Mutating an antibody Fv against heat shock protein 15

The surface this antibody Fv covers on heat shock protein 15, from Pseudomonadota, is a patch of strands and loops. The strands present acidic and hydrophobic side chains, while the loops offer lysines, small residues and exposed backbone. Every structure and binding effect described here is computed, and none has been measured.

Target sequence: MDEQRLDKWLWCTRFLKTRSLAHDTIKAGRVSVNGVTAKPAKTVSVGDEIVINQPPYQFIVQVLGIAAQRVSAPLARTLYAETAASLEARESLAETLRLGHSHEDRTAGKLSKRDRRAREAMKRDSWRESP

Starting design: VH: EVQLVESGGGLIQPGGSLRLSCVVSGFTISNYYMSWIRQAPGKGLEWVSVIFLSGNTYYADSVKGRFTISRDSSQNTLYLQMNSLRAEDTAVYYCARDSTDEAAWGQGTLVTVSS VL: DIQMTQSPSPLSASVGDRVTITCQASQDIDDNLNWYQQKPGKAPKLLIHDASSLQAGVPSRFSGSGSGTDFTFTISSLQPEDIATYYCQQVDDKRRTFGGGTKVEIK

A model of the two together, with the target as the first chain:
Amino acid sequence: MDEQRLDKWLWCTRFLKTRSLAHDTIKAGRVSVNGVTAKPAKTVSVGDEIVINQPPYQFIVQVLGIAAQRVSAPLARTLYAETAASLEARESLAETLRLGHSHEDRTAGKLSKRDRRAREAMKRDSWRESP
Amino acid sequence: EVQLVESGGGLIQPGGSLRLSCVVSGFTISNYYMSWIRQAPGKGLEWVSVIFLSGNTYYADSVKGRFTISRDSSQNTLYLQMNSLRAEDTAVYYCARDSTDEAAWGQGTLVTVSS
Amino acid sequence: DIQMTQSPSPLSASVGDRVTITCQASQDIDDNLNWYQQKPGKAPKLLIHDASSLQAGVPSRFSGSGSGTDFTFTISSLQPEDIATYYCQQVDDKRRTFGGGTKVEIK
């Protein structure tokens, strides 16, 4: 299998729980392939780089394989490789959220992040959390 | 403020080598796709190479095997190692942040390959 | 490589004219197309991304349209400061190829 639709790939690899949610996530502009915001009909192949924004986290992964159907979590992890930078950023964010964010800080941050996400979604260029 | 500053261009004989540098500021280089684009005197823009977020690299056929793009995140610097230079490699070389709505370019550095 | 064929080149027009530049891709690239402006001695400047989305600060007289293989860039009323060479660029493929450019001149 040389190519697969992006919405199916995201579902097969367990990034999204359903194909419909994968489709909607792509349509909302939260997924890019090789640096370009994707549409649901976009296909992917081995070697492609995918950025997936699932706030508050971002995943940067390389496609290693394609499965014909949704697979177990261990098998799904063999189908992609997350970049070291992506993993570090997610772990750093998780540590920051654990260490000191109050409800009040999170509420203020939510307003700021919501505003930034709206601007980023309109731009649709590169999917990452702003530093 | 986003800035990209190329250096390392100059006059070189065919068969020679040069290394171009692009020091960036205002962003972390490894968070963006980074490219080299060149423009021969009086000609159009030609994409040369890109480095992906993963570090994977891709090249135009005209330079593949001779040029190597790389980055050093600790120095916030992009490189282009150019080997086996030919007269047709004569161009202004631009360093660019390869981002659709956040694209940014340096002012370029001239490479002249001539006997 | 995805080849990008740009026309016309060159183009002469009067101030106030509607200017239209076309770009044709050798294969379907969806809307994954940028338009750049380059003035002499300067680096290119991104005007339009995703075929039709204007960059912040770009005057509204600039517009873009199209998807698939056929794309159009328009200046609704040419101004003297719009003298430049314009390039399309596909970004659908890893190899981000450019069109040949269209030099816009004032008659």
């Amino acid at each position: 299998m040389d190519e697969q639709r992006l919405d199916k790939w995201l579902w097969c690899t367990r990034f999204l729980k359903t194909r419909s949610l994968a489709h909607d996530t792509i349509k909302a502009g939260r997924v890019s392939v090789n640096g370009v915001t994707a549409k649901p009909a976009k296909t992917v192949s081995v070697g492609d780089e995918i950025v997936i924004n699932q706030p508050p986290y971002q995943f940067i992964v390389q496609v290693l394989g394609i499965a014909a159907q949704r697979v177990s979590a261990p098998l799904a992890r063999t189908l992609y490789a997350e970049t070291a930078a992506s993993l570090e950023a997610r772990e750093s964010l998780a540590e920051t959220l654990r260490l000191g964010h109050s409800h009040e800080d999170r509420t203020a941050g939510k307003l700021s992040k919501r505003d930034r996400r709206a601007r980023e979604a309109m731009k649709r260029d590169s999917w990452r959390e702003s530093p | 403020e986003v800035q990209l500053v190329e250096s390392g261009g100059g006059l070189i004989q065919p068969g020679g080598s040069l290394r171009l540098s692009c020091v960036v500021s205002g962003f972390t280089i490894s968070n963006y796709y980074m490219s080299w684009i060149r423009q021969a005197p009086g000609k159009g823009l030609e994409w040369v190479s890109v480095i992906f977020l993963s570090g994977n690299t891709y090249y135009a056929d005209s330079v593949k095997g001779r040029f190597t793009i790389s980055r050093d995140s600790s120095q916030n610097t992009l490189y282009l190692q150019m080997n086996s230079l030919r007269a047709e490699d004569t161009a202004v070389y631009y360093c660019a942040r390869d981002s659709t709505d956040e694209a940014a370019w340096g002012q370029g550095t001239l490479v002249t390959v001539s006997s | 490589d995805i080849q990008m064929t740009q026309s016309p080149s060159p183009l002469s027009a009067s101030v106030g004219d509607r200017v239209t530049i076309t770009c044709q891709a050798s294969q379907d690239i969806d809307d994954n197309l940028n338009w750049y402006q380059q003035k002499p001695g300067k680096a290119p400047k991104l005007l339009i991304h995703d075929a039709s989305s204007l960059q912040a600060g770009v005057p509204s007289r600039f517009s873009g349209s199209g998807s698939g293989t056929d794309f159009t860039f328009t200046i609704s009323s040419l101004q003297p400061e719009d003298i430049a060479t314009y390039y399309c660029q596909q970004v659908d493929d890893k190899r981000r190829t450019f069109g040949g450019g269209t030099k816009v001149e004032i008659k």

Binder residues carry H: for the heavy chain or L: for the light chain, and target residues have no prefix. Numbering runs sequentially along each chain.

At the start, the heavy chain gathers around the target's Asn34, Gly35 and Glu49. The light chain rests against Val36 and forms salt bridges with Lys39, Lys42 and Asp48. Each design is made from the best design so far and compared with it.

Would mutating H:tyrosine 32 and H:tyrosine 33 to phenylalanine hurt how this binder sticks?

Result: Yes, it is predicted to hurt badly. H:Tyr32 hydrogen bonds to Arg128, while H:Tyr33 lies against Asn34, Gly35 and Glu49 and hydrogen bonds to the last. Phenylalanine lacks the hydroxyl for such bonds, and the variant has no reliable bound structure. Either mutation could be responsible.

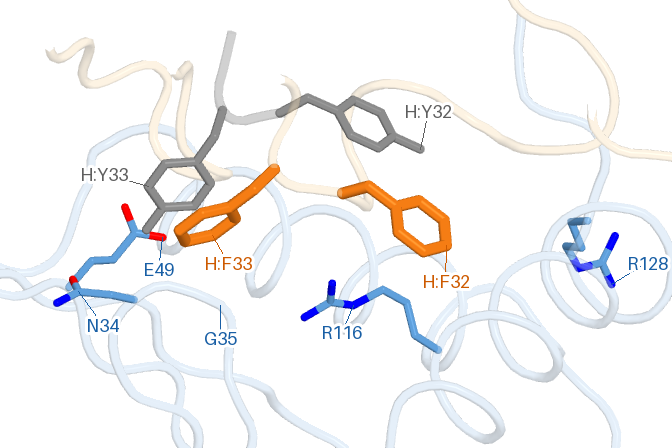
H:tyrosines 32 and 33 to phenylalanine near Asn34, Glu49 and Arg128, with old side chains gray, new ones orange and target residues blue. Dashes in these pictures mark polar contacts in a single prediction; some don't hold up in repeat predictions, and the text doesn't count them.

Does H:tyrosine 33 to lysine, together with H:aspartate 101 to glutamate, reduce binding?

Result: Yes, predicted binding falls sharply, and no convincing complex emerges. H:Asp101 has no steady target contact to lose, so suspicion falls on the missing ring and hydroxyl of H:Tyr33, though this pair alone cannot settle it.

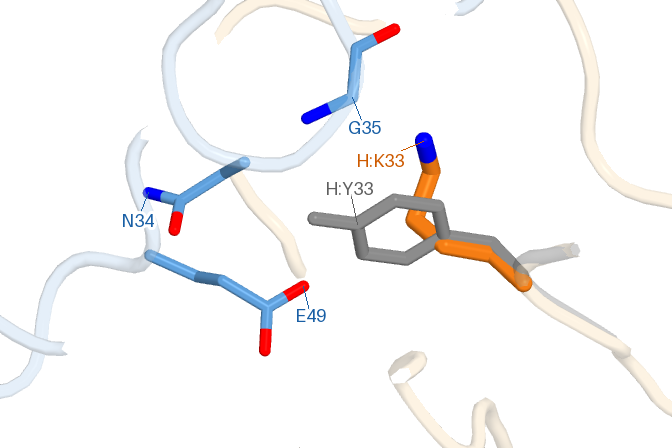
H:tyrosine 33 to lysine, laid onto the earlier pose beside Asn34, Gly35 and Glu49.

What does H:serine 54 to histidine do to target engagement?

Result: Engagement is predicted to weaken. Serine hydrogen bonds to Glu49 through both backbone and side chain. Histidine keeps only the backbone bond and leans against Glu49, Gln62 and Thr83. That extra packing apparently cannot replace a small hydroxyl suited to the carboxylate.

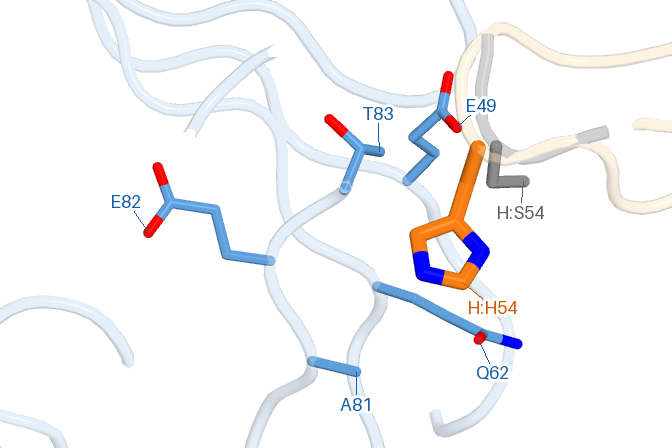
H:serine 54 to histidine, with Glu49, Gln62 and Thr83.

Is complex formation favoured or disfavoured by H:asparagine 31 to arginine plus H:serine 54 to lysine?

Result: Strongly disfavoured, by prediction. Neither residue at H:31 makes a steady contact. H:Lys54 reaches Gln62 and Thr83 but loses the side-chain bond to Glu49, and the binder shifts. Despite its positive charge, the lysine forms no salt bridge with that glutamate.

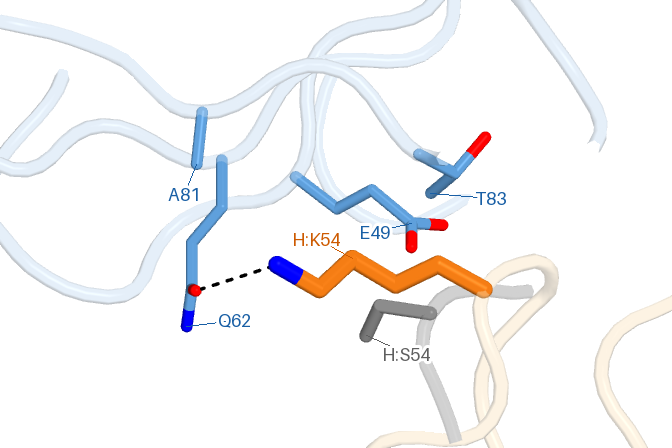
H:serine 54 to lysine, with Glu49, Gln62 and Thr83.

Is the variant with only H:tyrosine 33 to lysine a weaker or stronger partner?

Result: Much weaker, the prediction says. This mutation alone is enough to leave the binder without a dependable pose. A flexible lysine probably cannot reproduce a flat ring that covers Asn34 and Gly35 while aiming a hydroxyl at Glu49.

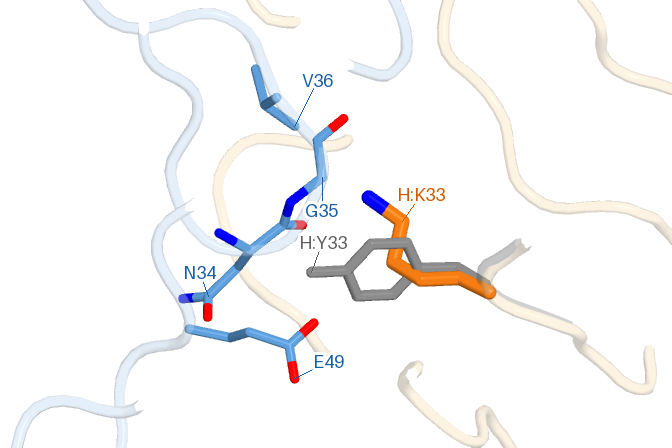
H:tyrosine 33 to lysine, overlaid on the earlier pose near Asn34, Gly35, Val36 and Glu49.

Where does H:phenylalanine 52 to glutamate with L:aspartate 92 to phenylalanine belong: stronger binder, weaker binder or no change?

Result: Weaker binder, as modelled. H:Phe52 sits against Asn34 and Glu49, whereas glutamate loses Asn34 and puts a negative charge beside Glu49. L:Phe92 gives up the salt bridge to Lys42 and only grazes it and Asn34. The binder shifts, and L:Lys94 trades its Asp48 salt bridge for a hydrogen bond to the Gly47 backbone. Both mutations plausibly spoil the charge match.

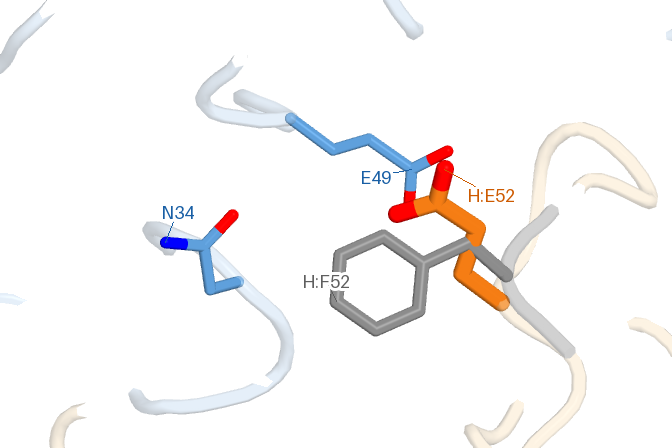
H:phenylalanine 52 to glutamate, beside Asn34 and Glu49.

Would H:serine 54 to threonine hurt the binder's grip?

Result: Yes, it is expected to hurt. Threonine keeps both hydrogen bonds to Glu49 and adds packing against Glu49 and Thr83, so the contacts do not explain the loss. Since histidine and lysine are also larger than serine, limited room is one possibility.

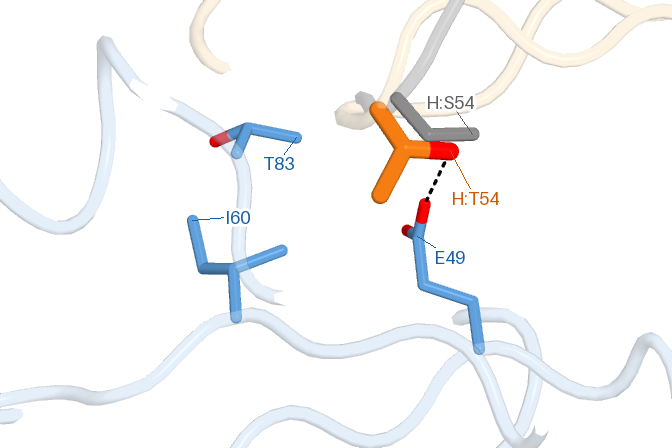
H:serine 54 to threonine, with Glu49, Ile60 and Thr83.

Does L:aspartate 30 to serine, paired with L:arginine 95 to isoleucine, reduce binding?

Result: No, predicted binding increases, and both mutations are carried forward. Neither position touches the target steadily, before or after. The binder's placement shifts, which suggests an indirect effect through the light-chain loops, but neither mutation can take the credit alone.

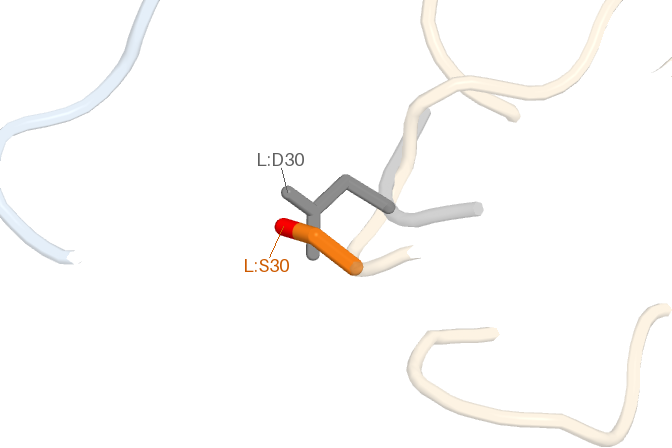
L:aspartate 30 to serine, with no target residue close enough to draw.

What is the consequence of H:aspartate 101 to serine for engagement?

Result: Stronger engagement is predicted, and the serine joins the best design so far. Neither side chain has a lasting target contact. The target's Asp125 lies nearby, so removing a negative charge may ease repulsion.

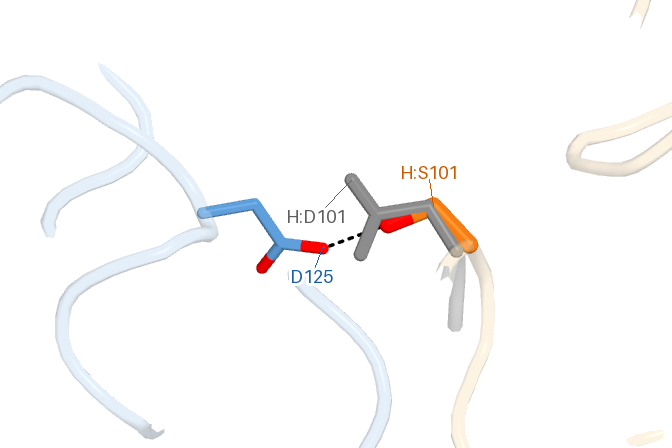
H:aspartate 101 to serine, near Asp125.

Does L:arginine 96 to tyrosine favour or disfavour the complex?

Result: The computed complex is heavily disfavoured. L:Arg96 hydrogen bonds to the backbone of Asn34, and with tyrosine no trustworthy binding arrangement appears. A rigid ring probably cannot place a donor where the long arginine does.

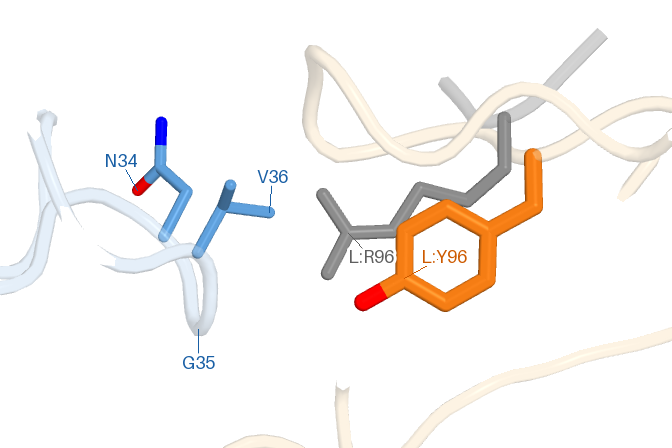
L:arginine 96 to tyrosine, beside Asn34, Gly35 and Val36.

Does H:leucine 53 to tyrosine make a weaker or stronger partner?

Result: Weaker, it appears from the prediction. Leucine nestles against Ile60 while its backbone bonds to Glu49. Tyrosine keeps both interactions and spreads onto Glu49 and Val51. No lost contact accounts for the drop, although the bulky ring may fit these strands less comfortably.

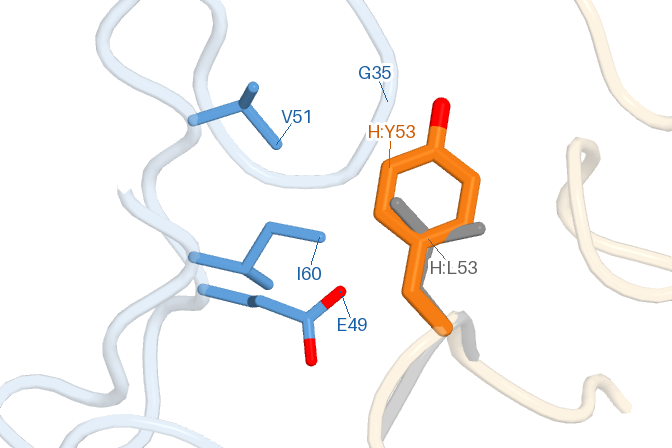
H:leucine 53 to tyrosine, with Glu49, Val51 and Ile60.

Which bin fits H:serine 101 to methionine: stronger binder, weaker binder or no change?

Result: No real change is predicted, so serine stays. Methionine likewise finds no steady partner on the target. Two such different neutral residues faring alike fits the idea that the earlier gain comes from removing aspartate's charge.

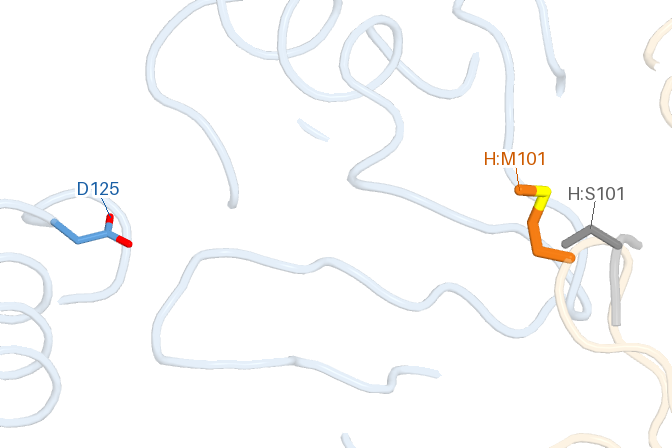
H:serine 101 to methionine, near Asp125.

Would H:aspartate 98 to isoleucine hurt how the binder holds on?

Result: No, it is predicted to help, and the mutation is kept. Position H:98 has no steady target contact in either form, but H:Thr100 now settles against Thr37 and hydrogen bonds to its side chain and backbone. The isoleucine may reshape the third heavy-chain binding loop to bring that threonine into reach.

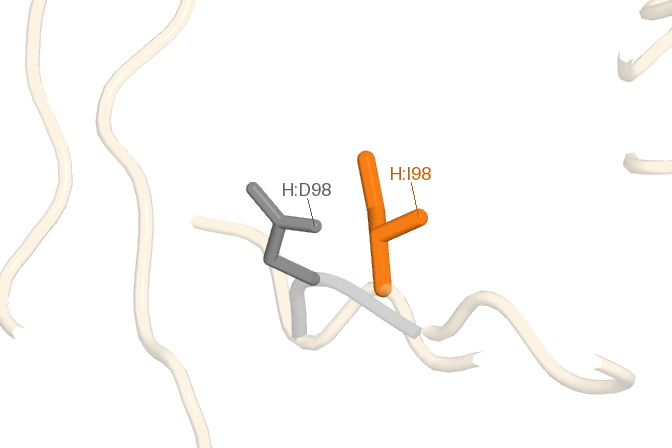
H:aspartate 98 to isoleucine, with no target residue near enough to show.

Does H:tyrosine 33 to glycine, combined with H:leucine 53 to phenylalanine, reduce binding?

Result: Yes, modelled binding drops steeply, leaving no credible pose. Glycine removes the whole side chain that meets Asn34, Gly35 and Glu49, and phenylalanine enlarges the one against Ile60. Earlier single mutations make the tyrosine the likelier cause, but both may contribute.

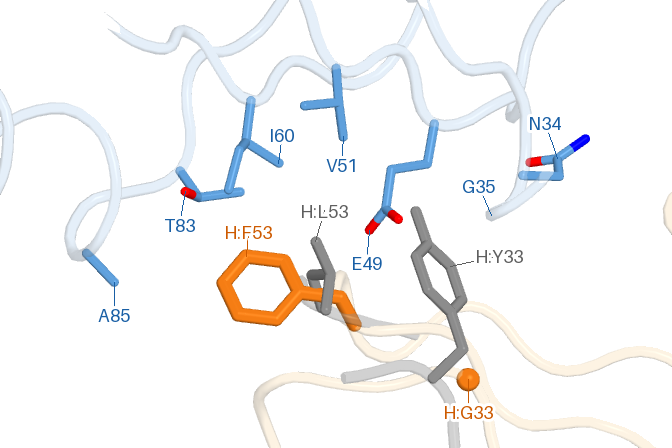
H:tyrosine 33 to glycine and H:leucine 53 to phenylalanine, with Asn34, Gly35, Glu49 and Ile60.

How does engagement respond to H:serine 99 to threonine plus L:aspartate 31 to threonine?

Result: It is predicted to strengthen, and both mutations enter the best design so far. H:Thr99 only brushes Gly35, as serine does. L:Thr31 replaces a salt bridge to Lys39 with a hydrogen bond, so a neutral partner seems acceptable there. These contacts do not reveal which mutation helps, or why.

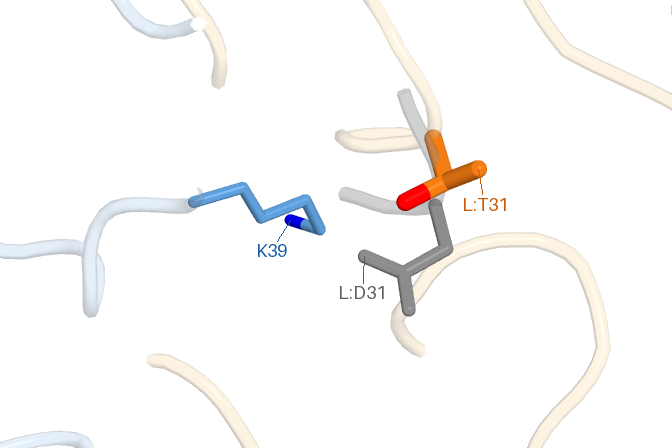
L:aspartate 31 to threonine, beside Lys39.

Is complex formation favoured or disfavoured by H:tyrosine 33 to lysine with H:threonine 99 to aspartate?

Result: It is computed to be strongly disfavoured, with no well-defined bound structure. Aspartate adds a charge where threonine skims Gly35, but losing the packing and Glu49 bond of H:Tyr33 may be sufficient, as the earlier lysine variant suggests.

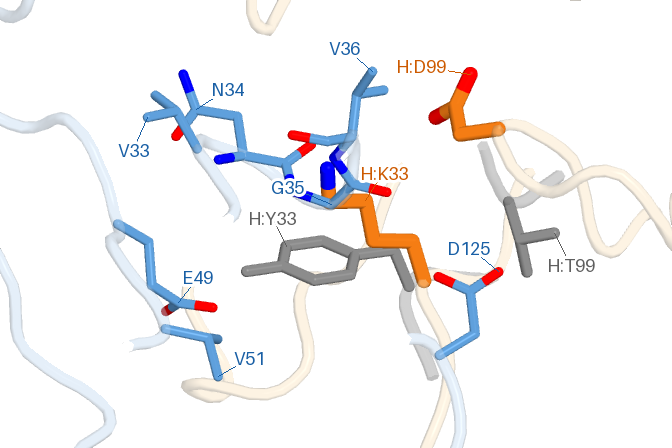
H:tyrosine 33 to lysine and H:threonine 99 to aspartate, laid onto the earlier pose near Asn34, Gly35 and Glu49.

The best design overall carries H:Ile98, H:Thr99, H:Ser101, L:Ser30, L:Thr31 and L:Ile95. It is predicted to bind far better than the start, and its interface is modelled with confidence.

Final design: VH: EVQLVESGGGLIQPGGSLRLSCVVSGFTISNYYMSWIRQAPGKGLEWVSVIFLSGNTYYADSVKGRFTISRDSSQNTLYLQMNSLRAEDTAVYYCARITTSEAAWGQGTLVTVSS VL: DIQMTQSPSPLSASVGDRVTITCQASQDISTNLNWYQQKPGKAPKLLIHDASSLQAGVPSRFSGSGSGTDFTFTISSLQPEDIATYYCQQVDDKIRTFGGGTKVEIK

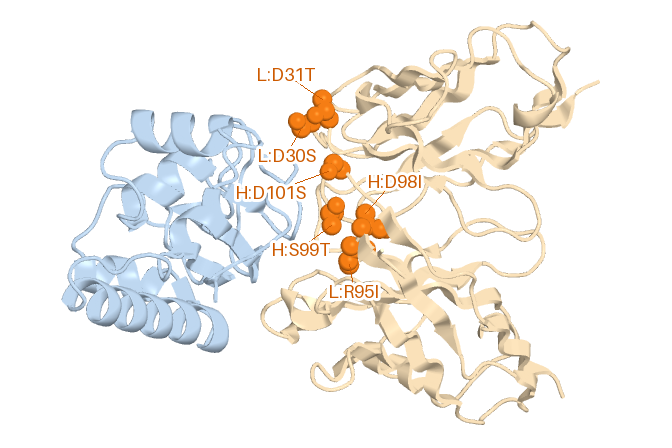
The whole final complex, with the target pale blue, the binder pale orange and side chains that differ from the start as orange spheres.

For this target, the predictions favour a binder that surrounds Glu49 with neutral hydrogen-bond donors: the hydroxyls of H:Tyr33 and H:Ser54, and the backbone at H:53 and H:54. Packing comes from the rings of H:Tyr33 and H:Phe52, with aliphatic H:Leu53 on Ile60 and L:Val91 on Val36. L:Arg96 holds the Asn34 backbone, and H:Thr100 pairs with Thr37. The light chain matches the remaining charges, with L:Asp92 at Lys42, L:Lys94 at Asp48, and L:Asp50 joining polar L:Thr31 and L:Asn32 at Lys39.

The predictions also favour neutral residues over aspartate at H:98 and H:101, even without direct contact. They argue against replacing H:Tyr33 or L:Arg96 and against enlarging H:53 or H:54. Less certainly, because the mutations come as a pair, they discourage putting an acid beside Glu49 or giving up the salt bridge to Lys42.